The target is an EthD domain-containing protein from Microbacterium.

Target sequence: MATSLFIVHTNPVEGRESEFEDWYTNRHLADVVAIPGFVRARRYRLADAQFAPLADFRYAAVYEIDGDPADAMRALRHALKAGLEVSSSMAQPVYATVYEPITEWVTEQHT

Starting minibinder sequence: MMTAEELIRRAKELLDKFEEKDDRGFRSKEEIEELAEELEELARAFEEHFRDNEIDPDLYRLWVLVGAVIQYLREELRR

The predicted pose of the binder on its target:
Amino acid sequence: MATSLFIVHTNPVEGRESEFEDWYTNRHLADVVAIPGFVRARRYRLADAQFAPLADFRYAAVYEIDGDPADAMRALRHALKAGLEVSSSMAQPVYATVYEPITEWVTEQHT
Amino acid sequence: MMTAEELIRRAKELLDKFEEKDDRGFRSKEEIEELAEELEELARAFEEHFRDNEIDPDLYRLWVLVGAVIQYLREELRR
């Protein structure tokens, strides 16, 4: 079944980059994936190679959501109210957006 | 000036209100704007607290969520 994507663009607080990386990589990513509706995630760093460079964020976390994204967002808000750790080494604002699939994965066709 | 406990209590109150209204559907743009303004006032109170005090993790977490909900409501107003 095709998943939706929740993509969170972030920057570390200047001077707290190591704290940010440790928290996000070793705790936060797994903590969010444990929330109902989230099925897997990967973190990305802004690459040196760009097509049309205009980037305000050094990092992105990509979460796959199975099921209704509204339910996943509600579960995330509930988790935040209930104590989901958010490190103050993550600078504000962040840019977080949900996208729904409108195609299947397109792969190379043989024949 | 709001204490940490008052900030937490008010944040949970307004966030619970948001969940109820979002679940039922907001009745008007005026209702959305009223809640957004309450949350923005609260966000400013958090920020004032952070200027004078060490950042409490429980306050920080709620402040981030309040900010996200404000953005949600303001985007709904643009539609």
């Amino acid at each position: 079944m095709a998943t939706s994507l929740f993509i969170v663009h972030t920057n570390p607080v200047e001077g707290r980059e190591s704290e940010f990386e440790d928290w996000y990589t070793n705790r936060h990513l797994a903590d969010v994936v444990a929330i109902p509706g989230f099925v897997r995630a990967r973190r990305y760093r802004l690459a040196d190679a760009q097509f049309a460079p205009l980037a305000d964020f050094r990092y992105a976390a990509v979460y796959e959501i199975d099921g209704d994204p509204a339910d996943a967002m509600r579960a995330l808000r509930h988790a935040l109210k209930a104590g989901l750790e958010v490190s103050s080494s993550m600078a504000q604002p962040v840019y977080a957006t949900v996208y729904e699939p409108i195609t299947e994965w397109v792969t190379e066709q043989h024949t | 000036m709001m204490t940490a406990e008052e900030l937490i209590r008010r944040a949970k109150e307004l966030l619970d209100k948001f969940e109820e209204k979002d679940d039922r559907g907001f009745r008007s743009k005026e209702e959305i704007e009223e809640l957004a303004e309450e949350l923005e006032e609260l966000a400013r109170a958090f920020e004032e607290h952070f200027r004078d005090n060490e950042i409490d993790p429980d306050l920080y977490r709620l402040w981030v969520l309040v900010g996200a909900v404000i953005q949600y409501l303001r985007e709904e107003l643009r539609r």

Every structure and binding outcome here is predicted by computation, and none has been measured.

## Variant 1: position 18

With tyrosine in place of the binder's Phe18, the design ranks lower than the starting sequence. Either ring, projecting from helix 1, rests against the target's Arg77, so the contacts alone don't explain the drop. The added hydroxyl may be giving up water without finding a hydrogen-bond partner. The starting design remains the current lead.

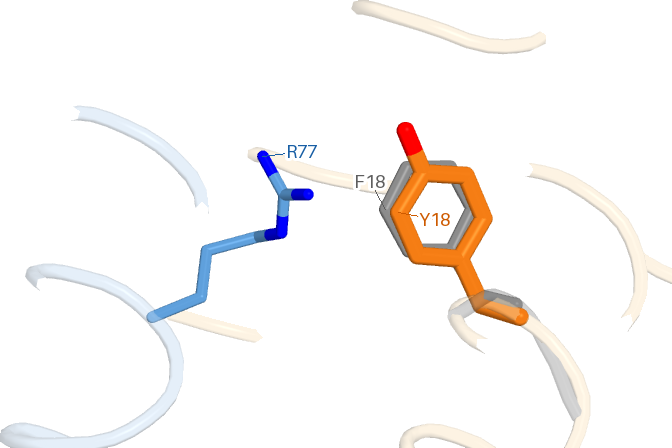
Tyrosine in place of Phe18 beside the target's Arg77, with the old side chain in gray, the new one in orange and target residues in blue. Each close-up shows one of several predicted models, with close polar atoms joined by dashes; the text counts only contacts that most of the models share.

## Variant 2: position 65

Methionine in place of Leu65, in the binder's helix 3, is predicted to destabilize the complex substantially. Like leucine, it lies against Arg77, Leu80 and Lys81 on a target helix. Since the partners are the same, any explanation is an inference: compact, branched leucine may fit this surface better than a longer, more flexible chain. Leu65 stays.

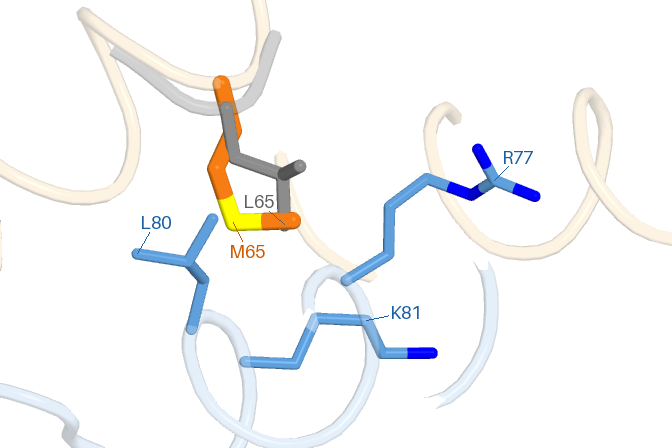
Methionine in place of Leu65, with the target's Arg77, Leu80 and Lys81.

## Variant 3: positions 15 and 61

This variant puts phenylalanine in place of both Leu15 and Arg61 of the binder, and it ranks far lower. In the current lead, Leu15 in helix 1 leans on the target's Lys81, while Arg61 in helix 3 hydrogen-bonds to the backbone of target Leu80 and sits against Gly83.

The variant has no reliably predicted binding arrangement, so its contacts can't be read. Phenylalanine cannot donate arginine's hydrogen bond, which may matter, but this pair doesn't separate the two effects. Both substitutions are dropped.

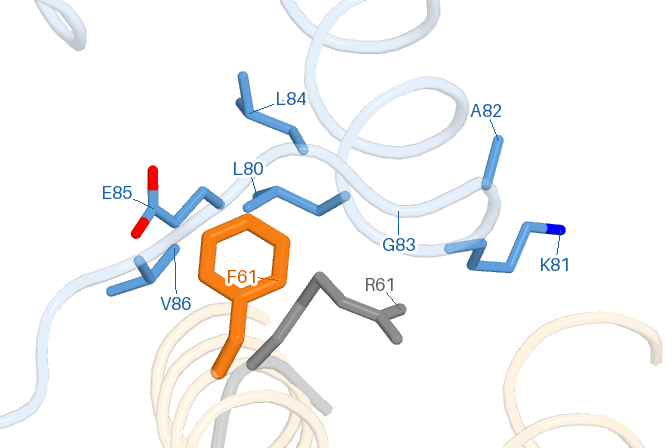
Phenylalanine in place of Arg61, overlaid on the earlier design's pose, with target residues Leu80 through Val86.

## Variant 4: position 69

Isoleucine in place of the binder's Val69 leaves the modelled interaction essentially unchanged. Valine, in helix 3, only grazes the target's Arg77, and the slightly larger isoleucine reaches far enough to settle against it. That closer contact brings no clear benefit, so the current lead keeps valine.

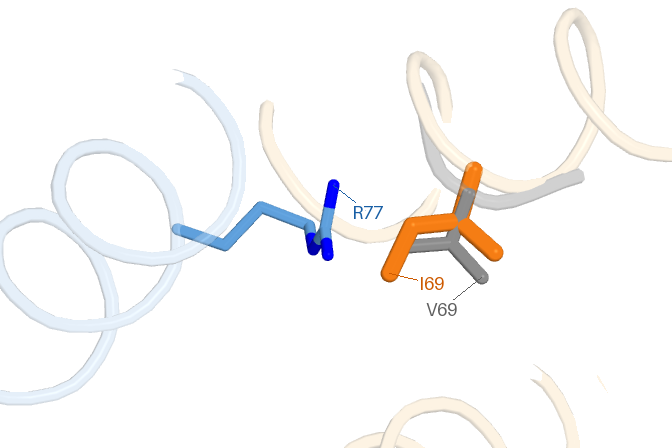
Isoleucine in place of Val69, next to the target's Arg77.

## Variant 5: position 12

With leucine in place of Lys12 in the binder's helix 1, the modelled interaction gets stronger. The original lysine hardly reaches the target's Lys81, whereas leucine nestles against it. Lysine has a greasy stem beneath its charged tip, and leucine can cover that stem. The substitution also removes a positive charge near a positive target residue, and both effects plausibly contribute. This variant becomes the current lead.

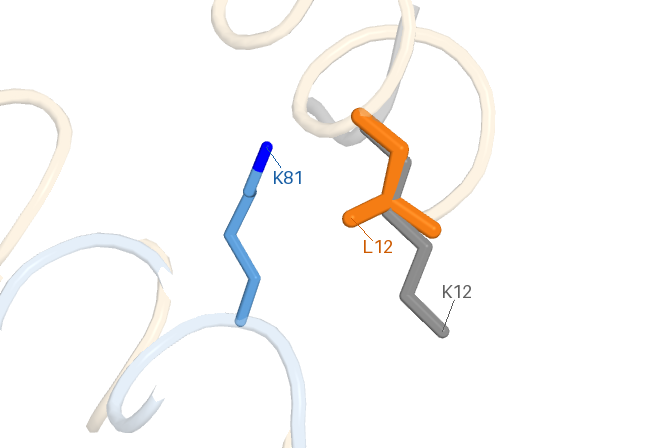
Leucine in place of Lys12, next to the target's Lys81.

## Variant 6: position 19

A variant with glutamine in place of the binder's Glu19 ranks about level with the current lead. Glutamate, in helix 1, forms a salt bridge with the target's Arg77. Neutral glutamine hydrogen-bonds to that arginine instead and also lies against target Arg74.

Elsewhere, binder Asp23 gains a salt bridge to Arg74, and binder Val64 meets the target's Gln92. These gains may offset the lost charge pair. Glu19 is retained.

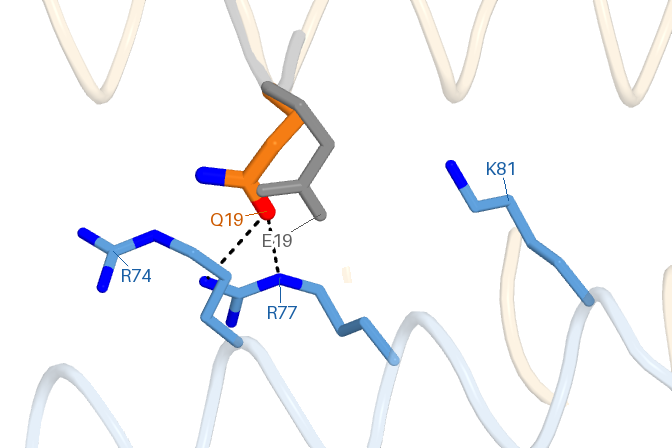
Glutamine in place of Glu19, with the target's Arg74, Arg77 and Lys81.

## Variant 7: positions 63 and 65

Tyrosine in place of Trp63 and phenylalanine in place of Leu65, both in the binder's helix 3, are together expected to hurt binding badly. Tyrosine keeps only a trace of tryptophan's contact with the target's Gln92. Phenylalanine touches target Arg77 and Leu80, as leucine does in the current lead, and adds Lys81.

Helix 1 of the binder suffers: Leu15 loses Lys81, Phe18 loses Arg77, and Glu19 switches its salt bridge from Arg77 to Lys81. Binder Arg61 does gain contact with Leu80. A bulky ring at 65 disturbing the neighboring contacts would fit the methionine result, though the pair cannot prove it. Neither substitution is kept.

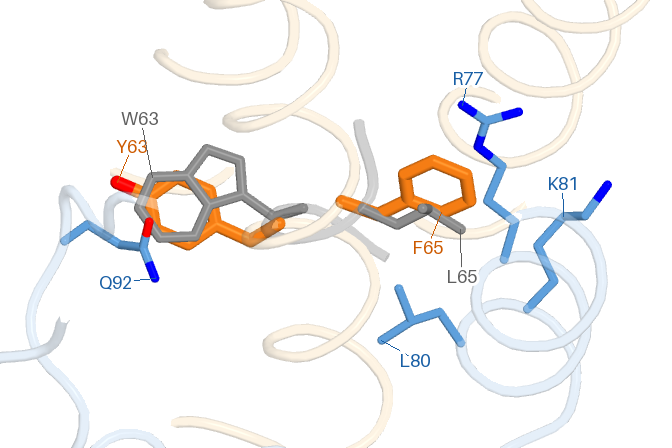
Phenylalanine in place of Leu65 and tyrosine in place of Trp63, with the target's Arg77, Leu80, Lys81 and Gln92.

## Variant 8: position 19

The modelled interaction gets much weaker with tryptophan in place of the binder's Glu19. The large ring spreads over the target's Arg77, His78 and Lys81 and hydrogen-bonds to His78. Binder Arg61 and Leu65 also pick up contacts with Lys81.

However, Arg77 loses its salt bridges to binder positions 19 and 22, along with its contact with Phe18. Since glutamine is tolerated at 19, the likelier problem is bulk disrupting the group around Arg77, rather than lost charge alone. The current lead stands.

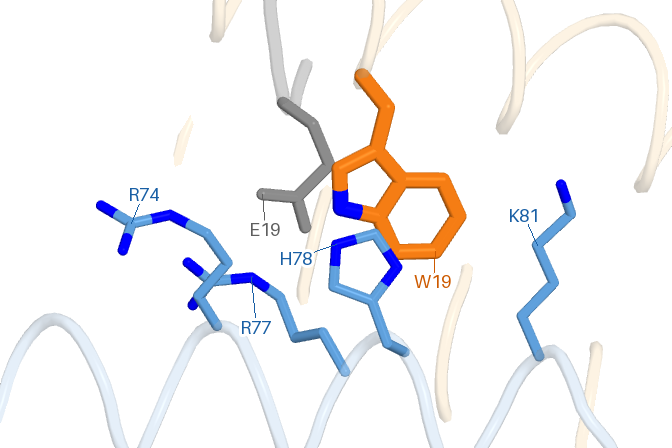
Tryptophan in place of Glu19, with the target's Arg74, Arg77, His78 and Lys81.

## Variant 9: position 60

Glutamine in place of Tyr60, in the binder's helix 3, is expected neither to help nor to hurt. Both side chains lie along the target loop at Val86, Ser87 and Ser88. Tyrosine hydrogen-bonds to the backbone of target Met90, and glutamine to that of Ser87.

Binder Arg61 also gains a hydrogen bond to the target's Lys81 backbone, and binder Val64 reaches Met90 and Gln92. The loop seems to accept different side chains that cover it and bond to its backbone. Tyr60 stays.

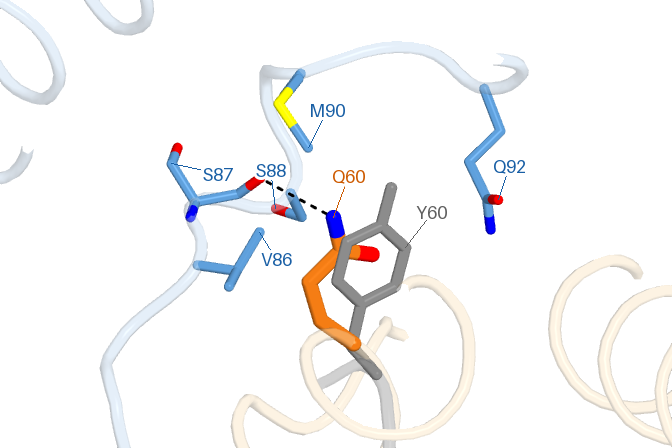
Glutamine in place of Tyr60, with the target's Val86, Ser87, Ser88, Met90 and Gln92.

## Variant 10: position 15

On its own, phenylalanine in place of the binder's Leu15 is predicted to destabilize the complex. The ring still meets the target's Lys81, and binder Leu65 gains contact there too, but binder Asp22 loses its salt bridge to target Arg77. The extra bulk may shift how helix 1 sits. This suggests Phe15 contributes to the drop in variant 3, without telling us how much Phe61 does. Leucine is kept.

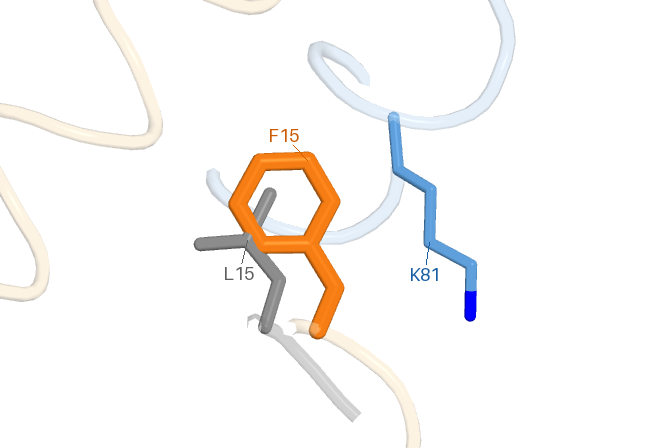
Phenylalanine in place of Leu15, beside the target's Lys81.

## Variant 11: position 55

Threonine in place of Ile55, in a binder loop, makes no real difference to the ranking. Isoleucine just brushes the target's Ser88, and the smaller, polar threonine has no consistent target partner. Binder Arg61 meanwhile trades contact with target Val86 for Leu80 and Leu84. Position 55 appears peripheral, and the current lead is unchanged.

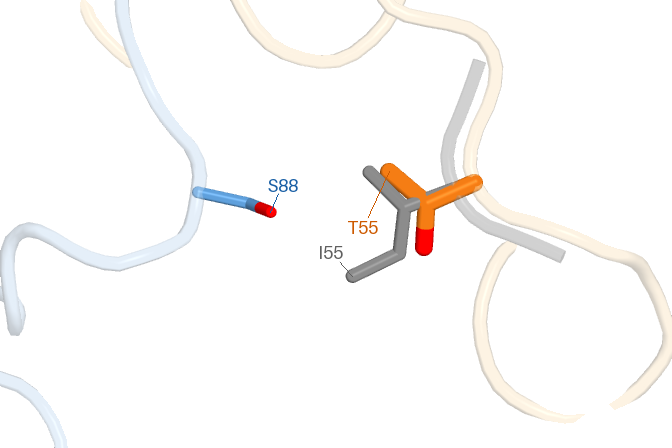
Threonine in place of Ile55, near the target's Ser88.

## Variant 12: positions 19 and 63

Combining aspartate in place of Glu19 with tyrosine in place of Trp63 gives a binder that ranks higher. Where glutamate pairs with the target's Arg77, the shorter aspartate forms salt bridges to both Arg77 and Lys81. Tyrosine again largely gives up tryptophan's contact with target Gln92.

Elsewhere in the binder, Asp23 pairs with the target's Arg74, Arg61 hydrogen-bonds to the Lys81 backbone, and Val64 settles on Met90. An acid shared between basic residues is an appealing explanation, but neither substitution is tested alone. Tyr63 is at least compatible with a gain, which points suspicion in variant 7 toward Phe65. Both substitutions join Leu12 in the current lead.

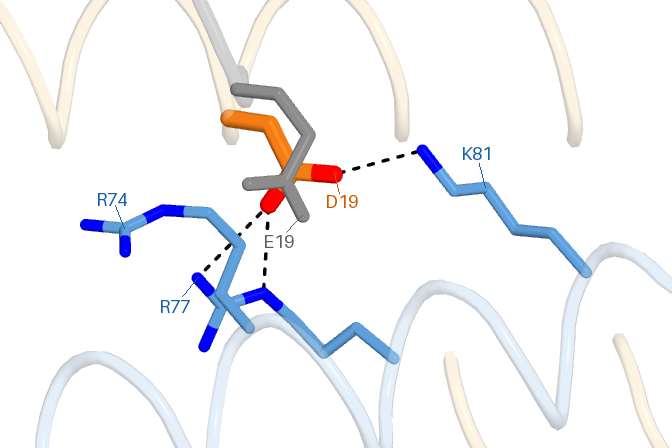
Aspartate in place of Glu19, with the target's Arg74, Arg77 and Lys81.

## Variant 13: position 64

The predicted stability of the complex holds steady with asparagine in place of the binder's Val64. Valine, in helix 3, makes a hydrophobic contact with the target's Met90. Asparagine instead lies against target Val86 and hydrogen-bonds to Gln92. This looks like an even trade on a loop offering both greasy and polar partners. Val64 remains.

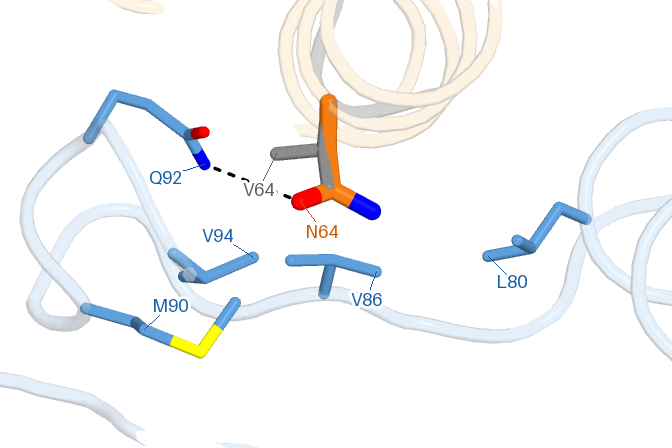
Asparagine in place of Val64, with the target's Leu80, Val86, Met90, Gln92 and Val94.

## Variant 14: positions 62 and 69

With valine in place of Leu62 and phenylalanine in place of Val69, both in the binder's helix 3, the design ranks much lower. In the current lead, Leu62 only skims the target's Leu80 and Lys81, and Val69 skims Arg77.

The prediction settles on no dependable docking for the variant, leaving no new contacts to compare. Valine is less favorable in helices than leucine, and phenylalanine might crowd its neighbors, so either could be responsible. Both are discarded.

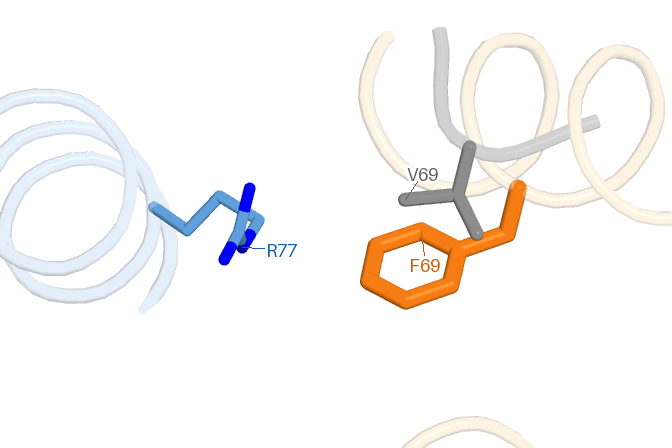
Phenylalanine in place of Val69, with the target's Arg77.

## Variant 15: position 71

Valine in place of the binder's Gln71 weakens the modelled interaction. Glutamine reaches from helix 3 to hydrogen-bond with the backbone of the target's Val94. Valine is short and has no polar group, and it makes no lasting contact with the target. Binder Val64 also comes away from target Met90. The hydrogen bond probably helps secure this part of the helix to the loop, and Gln71 is kept.

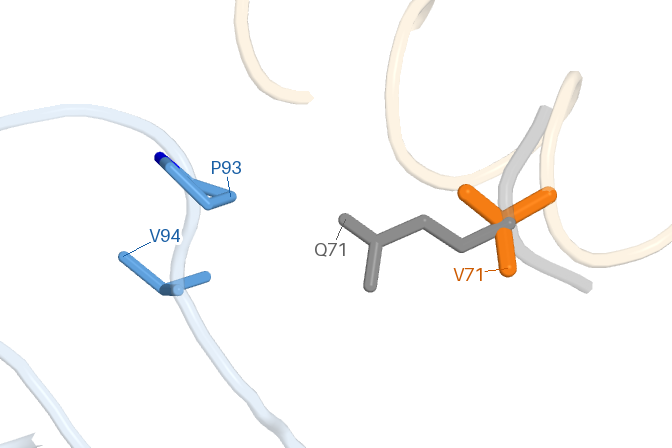
Valine in place of Gln71, with the target's Pro93 and Val94.

## Variant 16: positions 64 and 69

A binder with alanine in place of both Val64 and Val69 ranks much the same as the current lead. Ala64 loses the target's Met90 and only grazes Val86 and Gln92, while Ala69 gives up valine's faint contact with target Arg77. Binder Tyr60 gains contact with Gln92. Neither valine appears essential, but with no improvement the current lead keeps both.

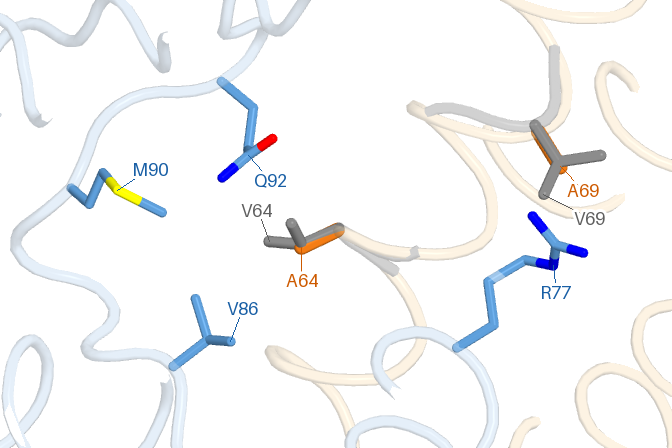
Alanine in place of Val64 and Val69, with the target's Arg77, Val86, Met90 and Gln92.

## The final design

The best design overall is variant 12, with leucine in place of Lys12, aspartate in place of Glu19 and tyrosine in place of Trp63. It ranks far higher than the starting design, and its interface is predicted with confidence.

Final sequence: MMTAEELIRRALELLDKFDEKDDRGFRSKEEIEELAEELEELARAFEEHFRDNEIDPDLYRLYVLVGAVIQYLREELRR

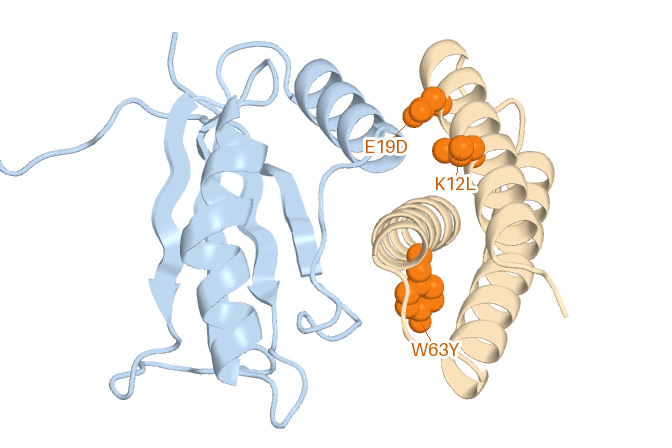
The whole final complex, with the target in pale blue, the binder in pale orange and the side chains that differ from the start as orange spheres.

## What this target wants from a binder

Against the target's basic helix, the predictions favor acids at the charged tips and well-fitted hydrophobic residues along the stems. The binder's Asp16 pairs with Lys81, Asp19 with Arg77 and Lys81, Asp22 with Arg77, and Asp23 with Arg74. Binder Leu12 and Leu15 cover Lys81, Phe18 rests on Arg77, and Leu65 lies against Arg77 and Leu80. Leu12 is the only substitution that improves the ranking in a test by itself.

Further along the target, the predictions favor side chains that hydrogen-bond to exposed backbone. The binder's Arg61 reaches Leu80 and Lys81, Tyr60 reaches Met90, and Gln71 reaches Val94. Glutamine serves about as well at 60, and binder positions 55, 64 and 69 tolerate modest changes.

The predictions argue against extra bulk at binder positions 15 and 19, tyrosine at 18, methionine and probably phenylalanine at 65, and valine at 71. Phe61, Val62 and Phe69 are suspect, though each appears only in a pair. Above all, they favor preserving the binder's contacts around the target's Arg77, since variants that gain contacts elsewhere while losing these still rank lower.